The target is the probable endolytic peptidoglycan transglycosylase RlpA from Flavobacterium: MKTTFLSIALAVSIAVAAQNKQSSPNVDITKEEYTLYMKNAHASYYHDKFNGRKTASGAKFNNSAMTAAHKKFPFGTMLKVTNEINNKFVIVKITDRGPFIKGREIDLTKKAFMKIASNKKSGLVYVTIEILKIK

The starting design is a 92-residue minibinder: SELEKKIERQKKINPILKDAEKYVDEQGEEFVKKAKTEKDAEKWEDEMADYFDEKFEELKKIAGEDLQLVLQEFNFFFSRFMAKVEKFRAEQ

The two are predicted to dock like this:
């Protein structure tokens, strides 16, 4: 856990440094650079009853926002979350902690989940998670 | 009826949630008071992970369709605990 988090942070830092050597003065905000974090990650979504609760970041939870929970990513981290079956994706910001159960990787807001879900009744999808470089 | 089934599940689940919230919050207070090293933080995290695993196994047996909801209640409890751990680590 600690080693995995440190390795992710170090990899992101190295990629940013390498990018700075070769970047143009004007980085186009429509060009997204992503670092692969995980494939086949279990993703689910929050129940609506949690609207208005204070998240771990201190932000008020809103199931209509494009946010997510993760055990380790710093708050504010932007992720591209892609459903591996249909290739639909969302961009979400980490604002909360969890899920803490083994084998579950990310909880999305209901809005983010429903944008990528293949079967909206299943309550889960398996996703590729990529870390978005800050622009 | 489906409502009666939901009420019966909640009667079984609610005491577990209440006890878990109290335990996790008390452990957070003890962490703030007593933790001095990263090794202490790892120990508290491991103990909380073991507690959660135990409660998950218990809840799997009774929550039925409410299991995801119950796990997300735990996520909010643990999020308060983890916020204290993260503050501790930032101050090291």
């Amino acid at each position: 856990m600690k080693t995995t988090f440190l390795s992710i942070a170090l990899a992101v830092s190295i990629a940013v440094a390498a990018q700075n050597k070769q970047s143009s003065p004007n980085v186009d905000i429509t060009k997204e650079e992503y670092t692969l974090y995980m494939k086949n990650a279990h993703a689910s979504y929050y129940h609506d009853k949690f609207n208005g609760r204070k998240t771990a970041s201190g932000a008020k939870f809103n199931n209509s926002a494009m946010t997510a929970a993760h055990k380790k990513f710093p708050f504010g981290t932007m992720l591209k979350v892609t459903n591996e079956i249909n290739n639909k994706f969302v961009i979400v910001k980490i604002t909360d902690r969890g899920p803490f159960i083994k084998g579950r990787e990310i909880d999305l807001t209901k809005k983010a989940f429903m944008k990528i879900a293949s079967n909206k009744k299943s309550g889960l999808v398996y996703v590729t998670i990529e870390i978005l470089k800050i622009k | 009826s489906e409502l009666e089934k939901k009420i019966e599940r909640q009667k079984k689940i609610n005491p577990i949630l209440k006890d878990a919230e109290k335990y996790v919050d008390e452990q957070g207070e003890e962490f703030v008071k007593k933790a001095k090293t990263e090794k202490d933080a790892e120990k508290w995290e491991d103990e909380m992970a073991d507690y959660f695993d135990e409660k998950f196994e218990e809840l799997k047996k009774i929550a039925g369709e409410d299991l995801q909801l119950v796990l997300q209640e735990f996520n909010f409890f643990f999020s308060r605990f983890m916020a204290k751990v993260e503050k501790f680590r930032a101050e090291q």

The site on the target has two flanks. One presents the aromatic Tyr46 and Phe50 beside basic Lys49 and Arg53, and the other is a loop carrying Asp96, Arg97, Phe100 and Ile101. Binder helix 3 contacts both, while helix 2 meets the loop. All structures, and the effect of each change on binding, are computed rather than measured. Each mutant of the binder is built on and compared with the best design so far, called the template.

Asp46→Phe + Phe76→Asp alters a helix 2 residue with no stable target contact and a helix 3 ring lying against target Tyr46, Phe50 and Arg53. Incorporating the pair is predicted to reduce affinity. No reliable complex is obtained, but exchanging a packed ring for a carboxylate is a plausible cost.

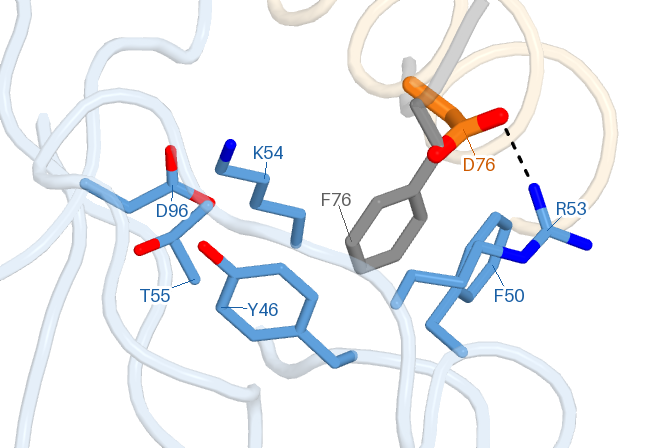
Phe76→Asp near target Tyr46, Phe50 and Arg53, with the old side chain gray, the new one orange and target residues blue. The close-ups each come from a single predicted structure, whose polar contacts are dashed; the discussion ignores those that don't recur across predictions.

Phe52→Asp + Glu86→Trp replaces a ring touching target Phe100 and Ile101 and an acid paired with target Arg97. Following these changes, the target is expected to be bound far worse than by the template. The binding geometry is uncertain, and losing either the nonpolar contact or the salt bridge could contribute.

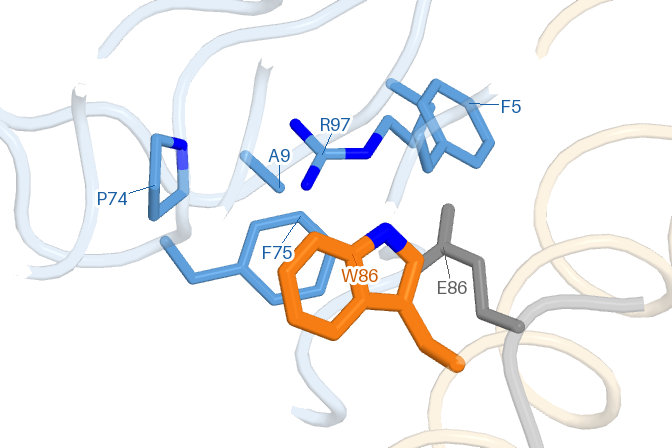
Glu86→Trp with target Pro74, Phe75 and Arg97.

Phe52→Leu + Gln92→Arg changes the same ring along with the terminal residue, which has no lasting target partner. Here the template is predicted to remain the better binder. The mutant cannot be placed dependably, so contacts offer no explanation.

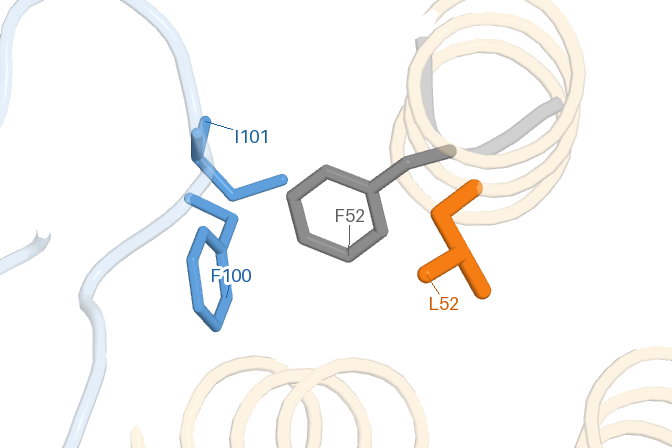
Phe52→Leu with target Phe100 and Ile101.

Asp46→Leu + Asp53→Ser removes two helix 2 acids, of which only Asp53 grazes the target, at Ile101. Predicted affinity is essentially unaltered, and the template stays. Leu46 reaches target Leu6 and Ser53 still only grazes Ile101, while binder Ser79 loses its hydrogen bonds to target Asp96 and Arg97. The gain and losses may offset each other.

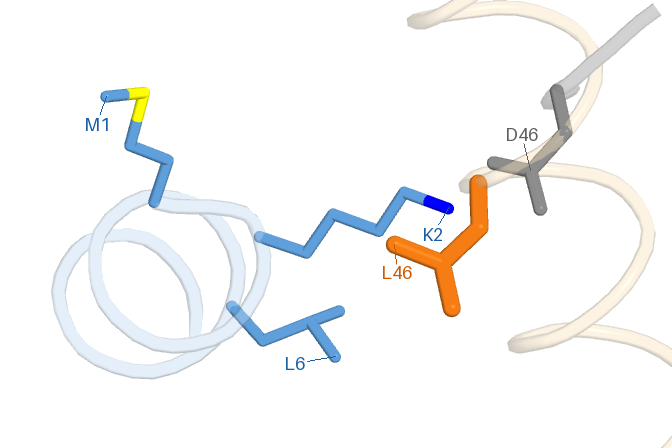
Asp46→Leu with target Met1, Lys2 and Leu6.

Leu71→Val + Phe76→Ile alters a residue brushing target Arg104 and the ring beside target Tyr46, Phe50 and Arg53. The target is then expected to be bound less well. No trustworthy pose emerges. Both new residues are β-branched and may destabilize the helix, and isoleucine, like aspartate earlier, lacks a flat aromatic face.

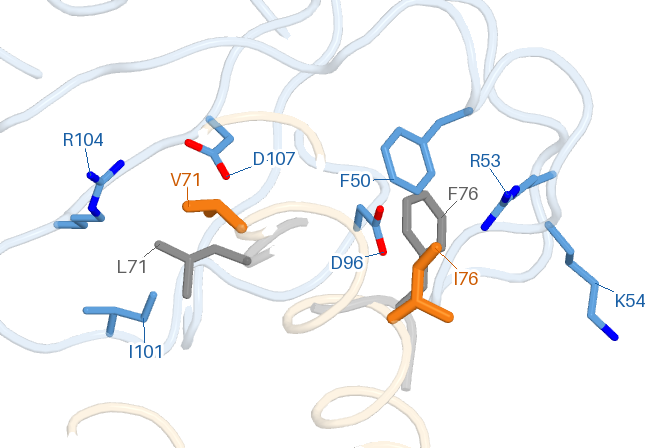
Leu71→Val + Phe76→Ile with target Phe50, Arg53, Ile101 and Arg104.

Phe52→Leu + Asp53→Asn changes the ring against target Phe100 and Ile101 and the acid just reaching Ile101. This mutant is predicted to outperform the template by a wide margin and replaces it. Leu52 keeps the Phe100 contact, while Asn53 lies against both loop residues and hydrogen-bonds to the Phe100 backbone. Binder Leu71 and Phe74 also close on Phe100. An amide can donate a hydrogen bond where a carboxylate cannot, which may explain why Leu52 fares better in this pairing, although neither change is tested alone.

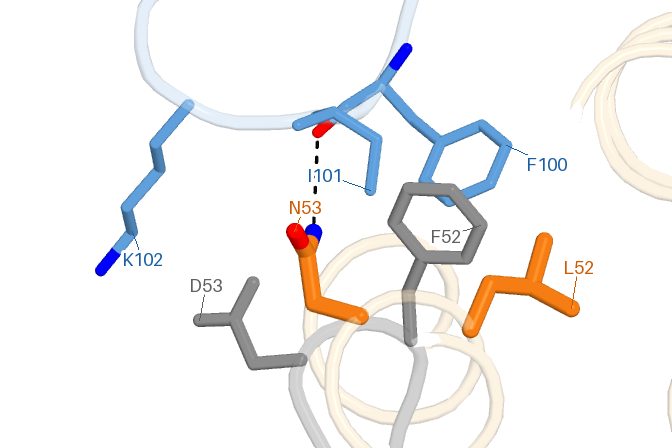
Phe52→Leu + Asp53→Asn with target Phe100, Ile101 and Lys102.

Leu52→Glu + Ala83→Tyr replaces residues resting on target Phe100 and Ala56, respectively. Incorporating both is predicted to reduce affinity sharply, and the complex is left poorly defined. A charge probably suits Phe100 badly, and tyrosine may be too large for the space alanine occupies.

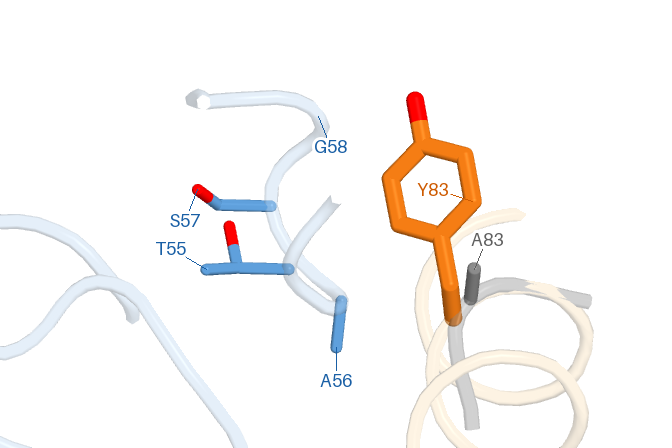
Ala83→Tyr, superimposed on the template's pose, with target Thr55, Ala56, Ser57 and Gly58.

Asn53→Trp + Asn75→Lys exchanges amides that hydrogen-bond to the target's Phe100 backbone and Asp107, respectively. Afterwards, the target is expected to be bound much more weakly. Trp53 touches target Ile101 and Lys102 but lacks the backbone bond. Lys75 forms a salt bridge with Asp107 yet sits near target Arg104, so repulsion may compound the loss.

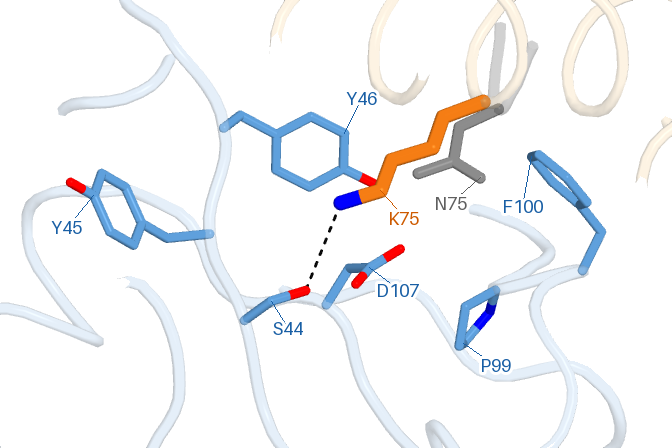
Asn75→Lys with target Ser44, Tyr46 and Asp107.

In Gln72→Asn + Asn75→Gln, one amide shortens and another lengthens. Gln72 bonds to the backbone of target Tyr45 and His47 and contacts Tyr46 and Phe50, while Asn75 bonds to target Asp107. The mutant is predicted to be the better binder and becomes the template. Asn72 retains the His47 bond and the aromatic contacts, and Gln75 now meets Tyr46 and bonds to the target's Arg97 backbone. The new lengths may bridge the two flanks more comfortably.

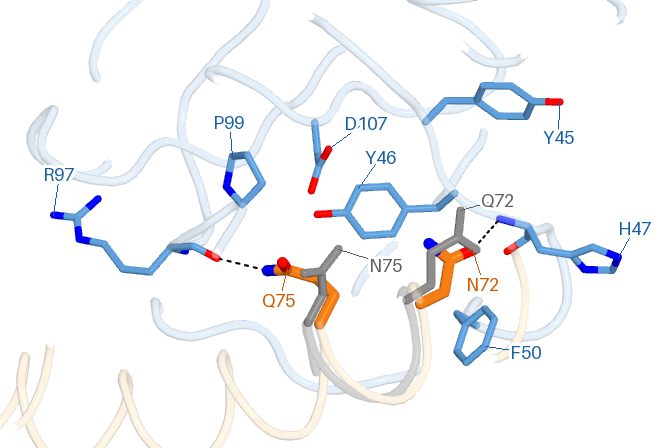
Gln72→Asn + Asn75→Gln with target Tyr46, His47, Phe50, Arg97 and Asp107.

Asn53→Tyr + Ala83→Gly removes an amide now bonded to the backbone of target Phe100 and Lys102, and a methyl group against target Ala56. These changes lower the predicted affinity. Tyr53 contacts target Ile101 and Lys102 without those bonds, and Gly83 scarcely reaches Ala56. Both losses could matter, as could the low helix propensity of glycine.

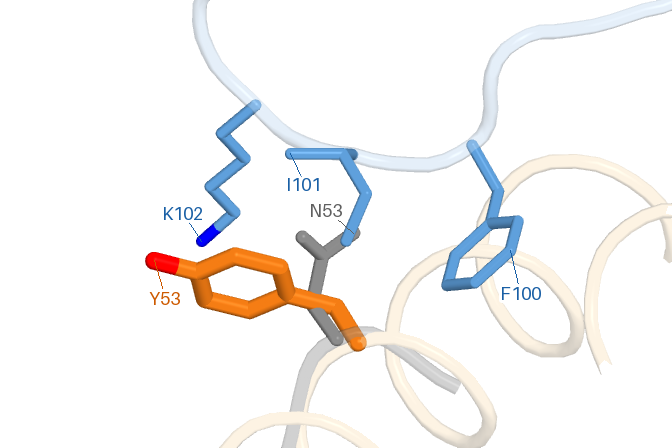
Asn53→Tyr with target Phe100, Ile101 and Lys102.

Glu73→Trp + Gln75→Arg replaces the acid paired with target Lys49 and Arg53 and the amide bonded to the Arg97 backbone. The target is expected to be held less tightly than by the template. Trp73 lies against target Phe50 and Arg53 but cannot form salt bridges. Arg75, like lysine before it, pairs with target Asp107 while approaching Arg104, so the overall charge match is probably poorer.

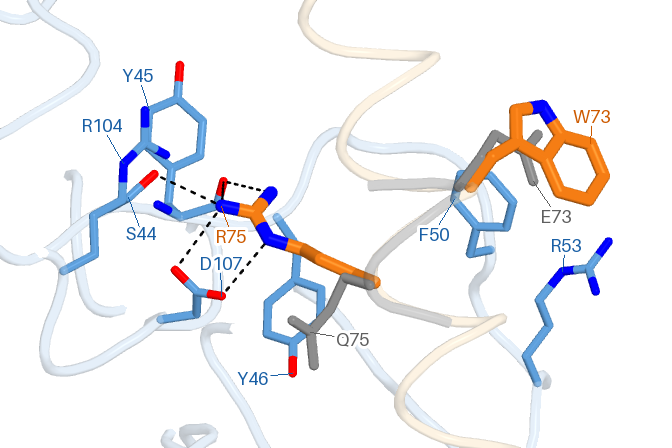
Glu73→Trp + Gln75→Arg with target Phe50, Arg53, Arg104 and Asp107.

Ala49→Glu + Phe56→Tyr alters helix 2 residues that skim target Phe100 and rest on Ile101, respectively. The mutant roughly matches the template in predicted binding and is not carried forward. Tyr56 preserves the Ile101 contact, and Glu49 adds a salt bridge to target Lys71 that perhaps only repays its desolvation.

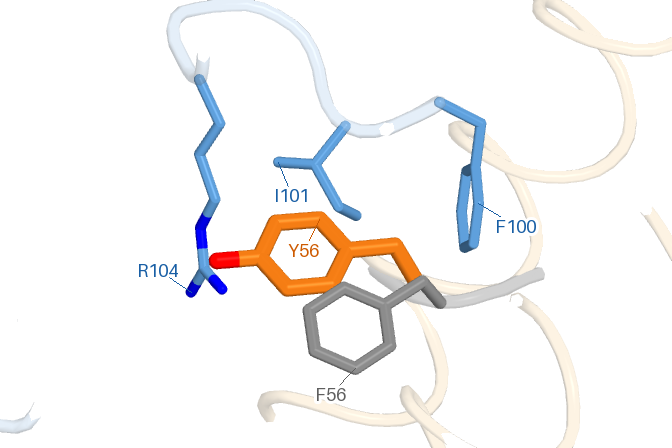
Phe56→Tyr with target Phe100, Ile101 and Arg104.

Gln75→Asn + Ser79→Ala shortens residues that hydrogen-bond to the target's Arg97 backbone and Asp96. Incorporating the pair is predicted to weaken binding greatly. Asn75 returns to target Asp107 and touches Phe100, while Ala79 makes only glancing contact with Ala56 and Asp96. Losing both polar links to this stretch of the loop is the likely cause.

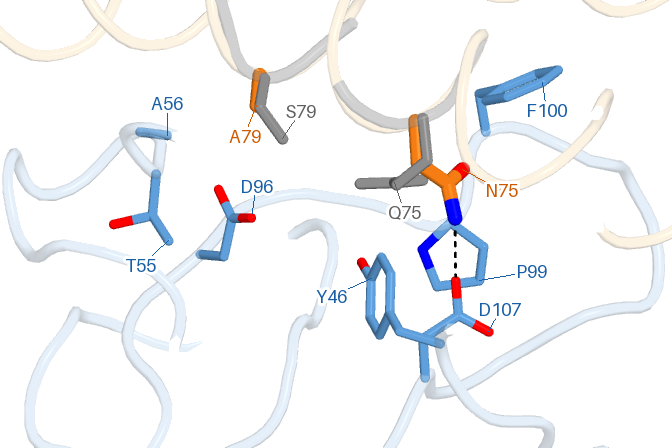
Gln75→Asn + Ser79→Ala with target Ala56, Asp96, Phe100 and Asp107.

Leu52→Ile + Asn72→Leu changes a contact with target Phe100 and the amide bonded to the target's His47 backbone. Following this, the target is expected to be bound far worse. No dependable structure is available, but leucine cannot supply that side-chain hydrogen bond, and isoleucine may fit differently against Phe100.

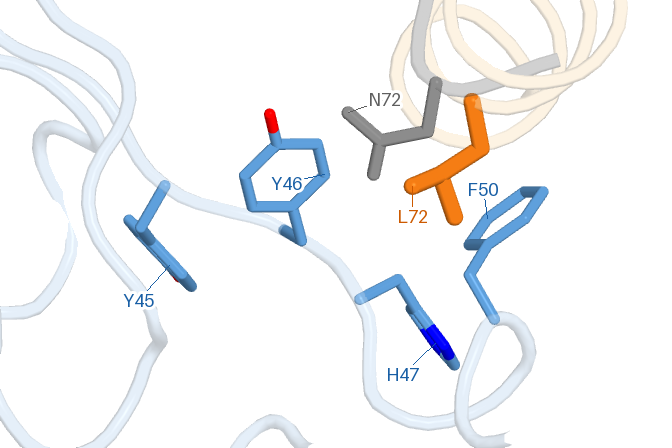
Asn72→Leu, superimposed on the template's pose, with target Tyr45, Tyr46, His47 and Phe50.

Gln75→Met + Ala83→Phe replaces the amide between target Tyr46 and the Arg97 backbone, and the methyl group on target Ala56. The template is predicted to remain by far the stronger binder. Met75 contacts target Tyr46, Phe50 and Asp107 but lacks the backbone bond, Phe83 spreads over target Lys54, Ala56 and Gly58, and binder Asn53 loses its hold on target Phe100 and Ile101. The added bulk may tilt the binder away from that loop.

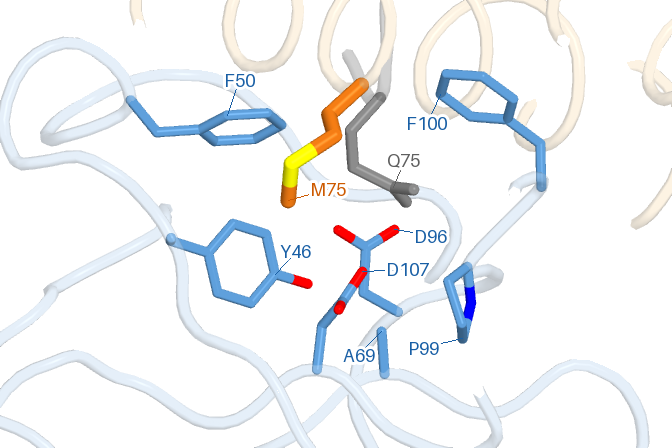
Gln75→Met with target Tyr46, Phe50, Phe100 and Asp107.

Asn72→His + Ala83→Leu enlarges the residue that meets target Tyr46, Phe50 and the His47 backbone, and the alanine facing target Ala56. Incorporating both is expected to reduce affinity severely. His72 touches target His47 without the hydrogen bond or the other ring contacts, and binder Gln68 and Leu69 lose neighbouring interactions. Leu83 reaches target Lys54 as well as Ala56. Either larger residue might displace helix 3.

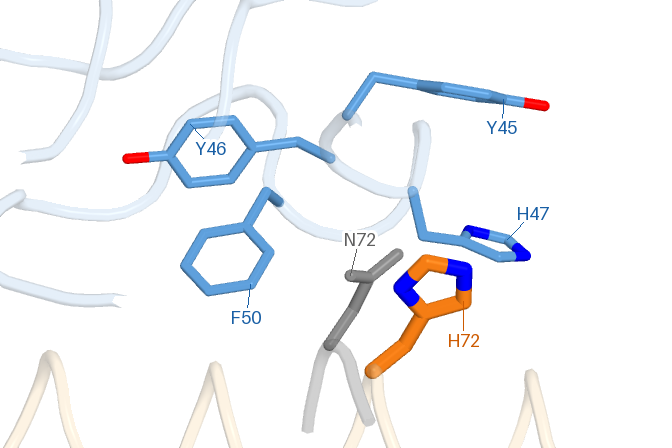
Asn72→His with target Tyr45, Tyr46, His47 and Phe50.

Leu71→Glu + Phe74→Leu alters two residues lying on target Phe100, the first also touching Ile101. Following these changes, the target is predicted to be bound better, and the mutant becomes the template. Leu74 keeps the Phe100 contact, while Glu71 stays against Ile101 and forms a salt bridge with target Arg104. That pairing may outweigh the nearness of target Asp107, although the two changes are not tested separately.

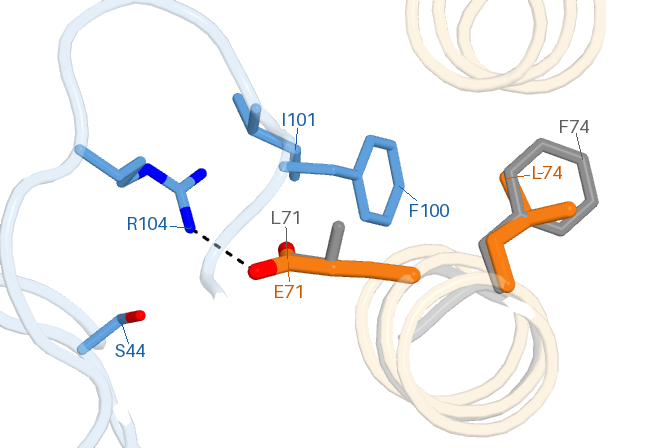
Leu71→Glu + Phe74→Leu with target Phe100, Ile101 and Arg104.

Phe56→Met + Leu74→Met replaces a ring now touching target Phe100 and Ile101 and the leucine on Phe100. The template is roughly matched in predicted binding and is retained. Met56 contacts Ile101 and Met74 contacts Phe100, suggesting that these positions need nonpolar surface more than one exact shape.

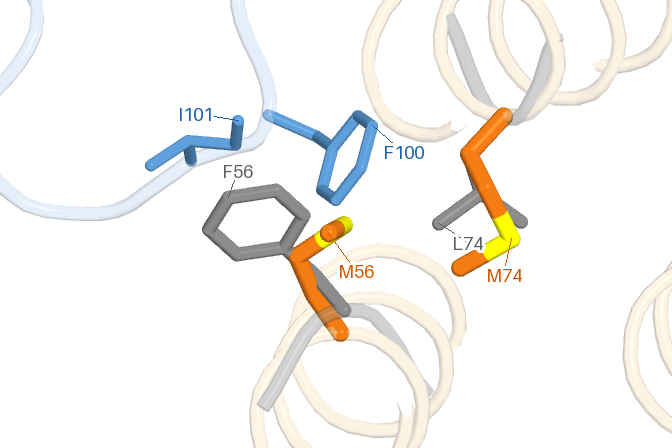
Phe56→Met + Leu74→Met with target Phe100 and Ile101.

The best design overall, predicted to bind far better than the start, carries Phe52→Leu + Asp53→Asn + Leu71→Glu + Gln72→Asn + Phe74→Leu + Asn75→Gln: SELEKKIERQKKINPILKDAEKYVDEQGEEFVKKAKTEKDAEKWEDEMADYLNEKFEELKKIAGEDLQLVENELQFFFSRFMAKVEKFRAEQ

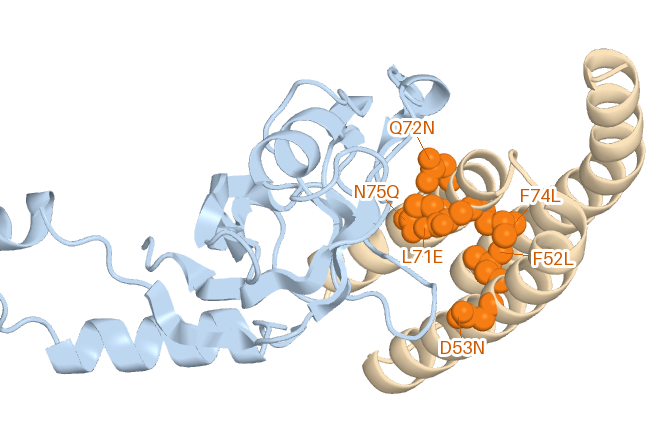
The final complex, with the target pale blue, the binder pale orange and the side chains that differ from the start as orange spheres.

Against this target, the predictions favor nonpolar cover on both flanks: binder Leu52, Phe56, Leu74 and Phe78 around target Phe100, and an aromatic ring at binder position 76 against target Tyr46 and Phe50. They also favor neutral polar residues of suitable length, with binder Asn53, Asn72 and Gln75 bonding to the target backbone and Ser79 to target Asp96. Acids at binder positions 71, 73 and 86 complement target Arg104, the Lys49 and Arg53 pair, and Arg97, respectively, while position 83 is best left as alanine. Since the changes come in pairs, individual costs are inferred, but the predictions disfavor an acid at binder position 52, large rings at 53, loss of the amide at 72, a positive charge at 75, loss of the ring at 76 and bulk at 83.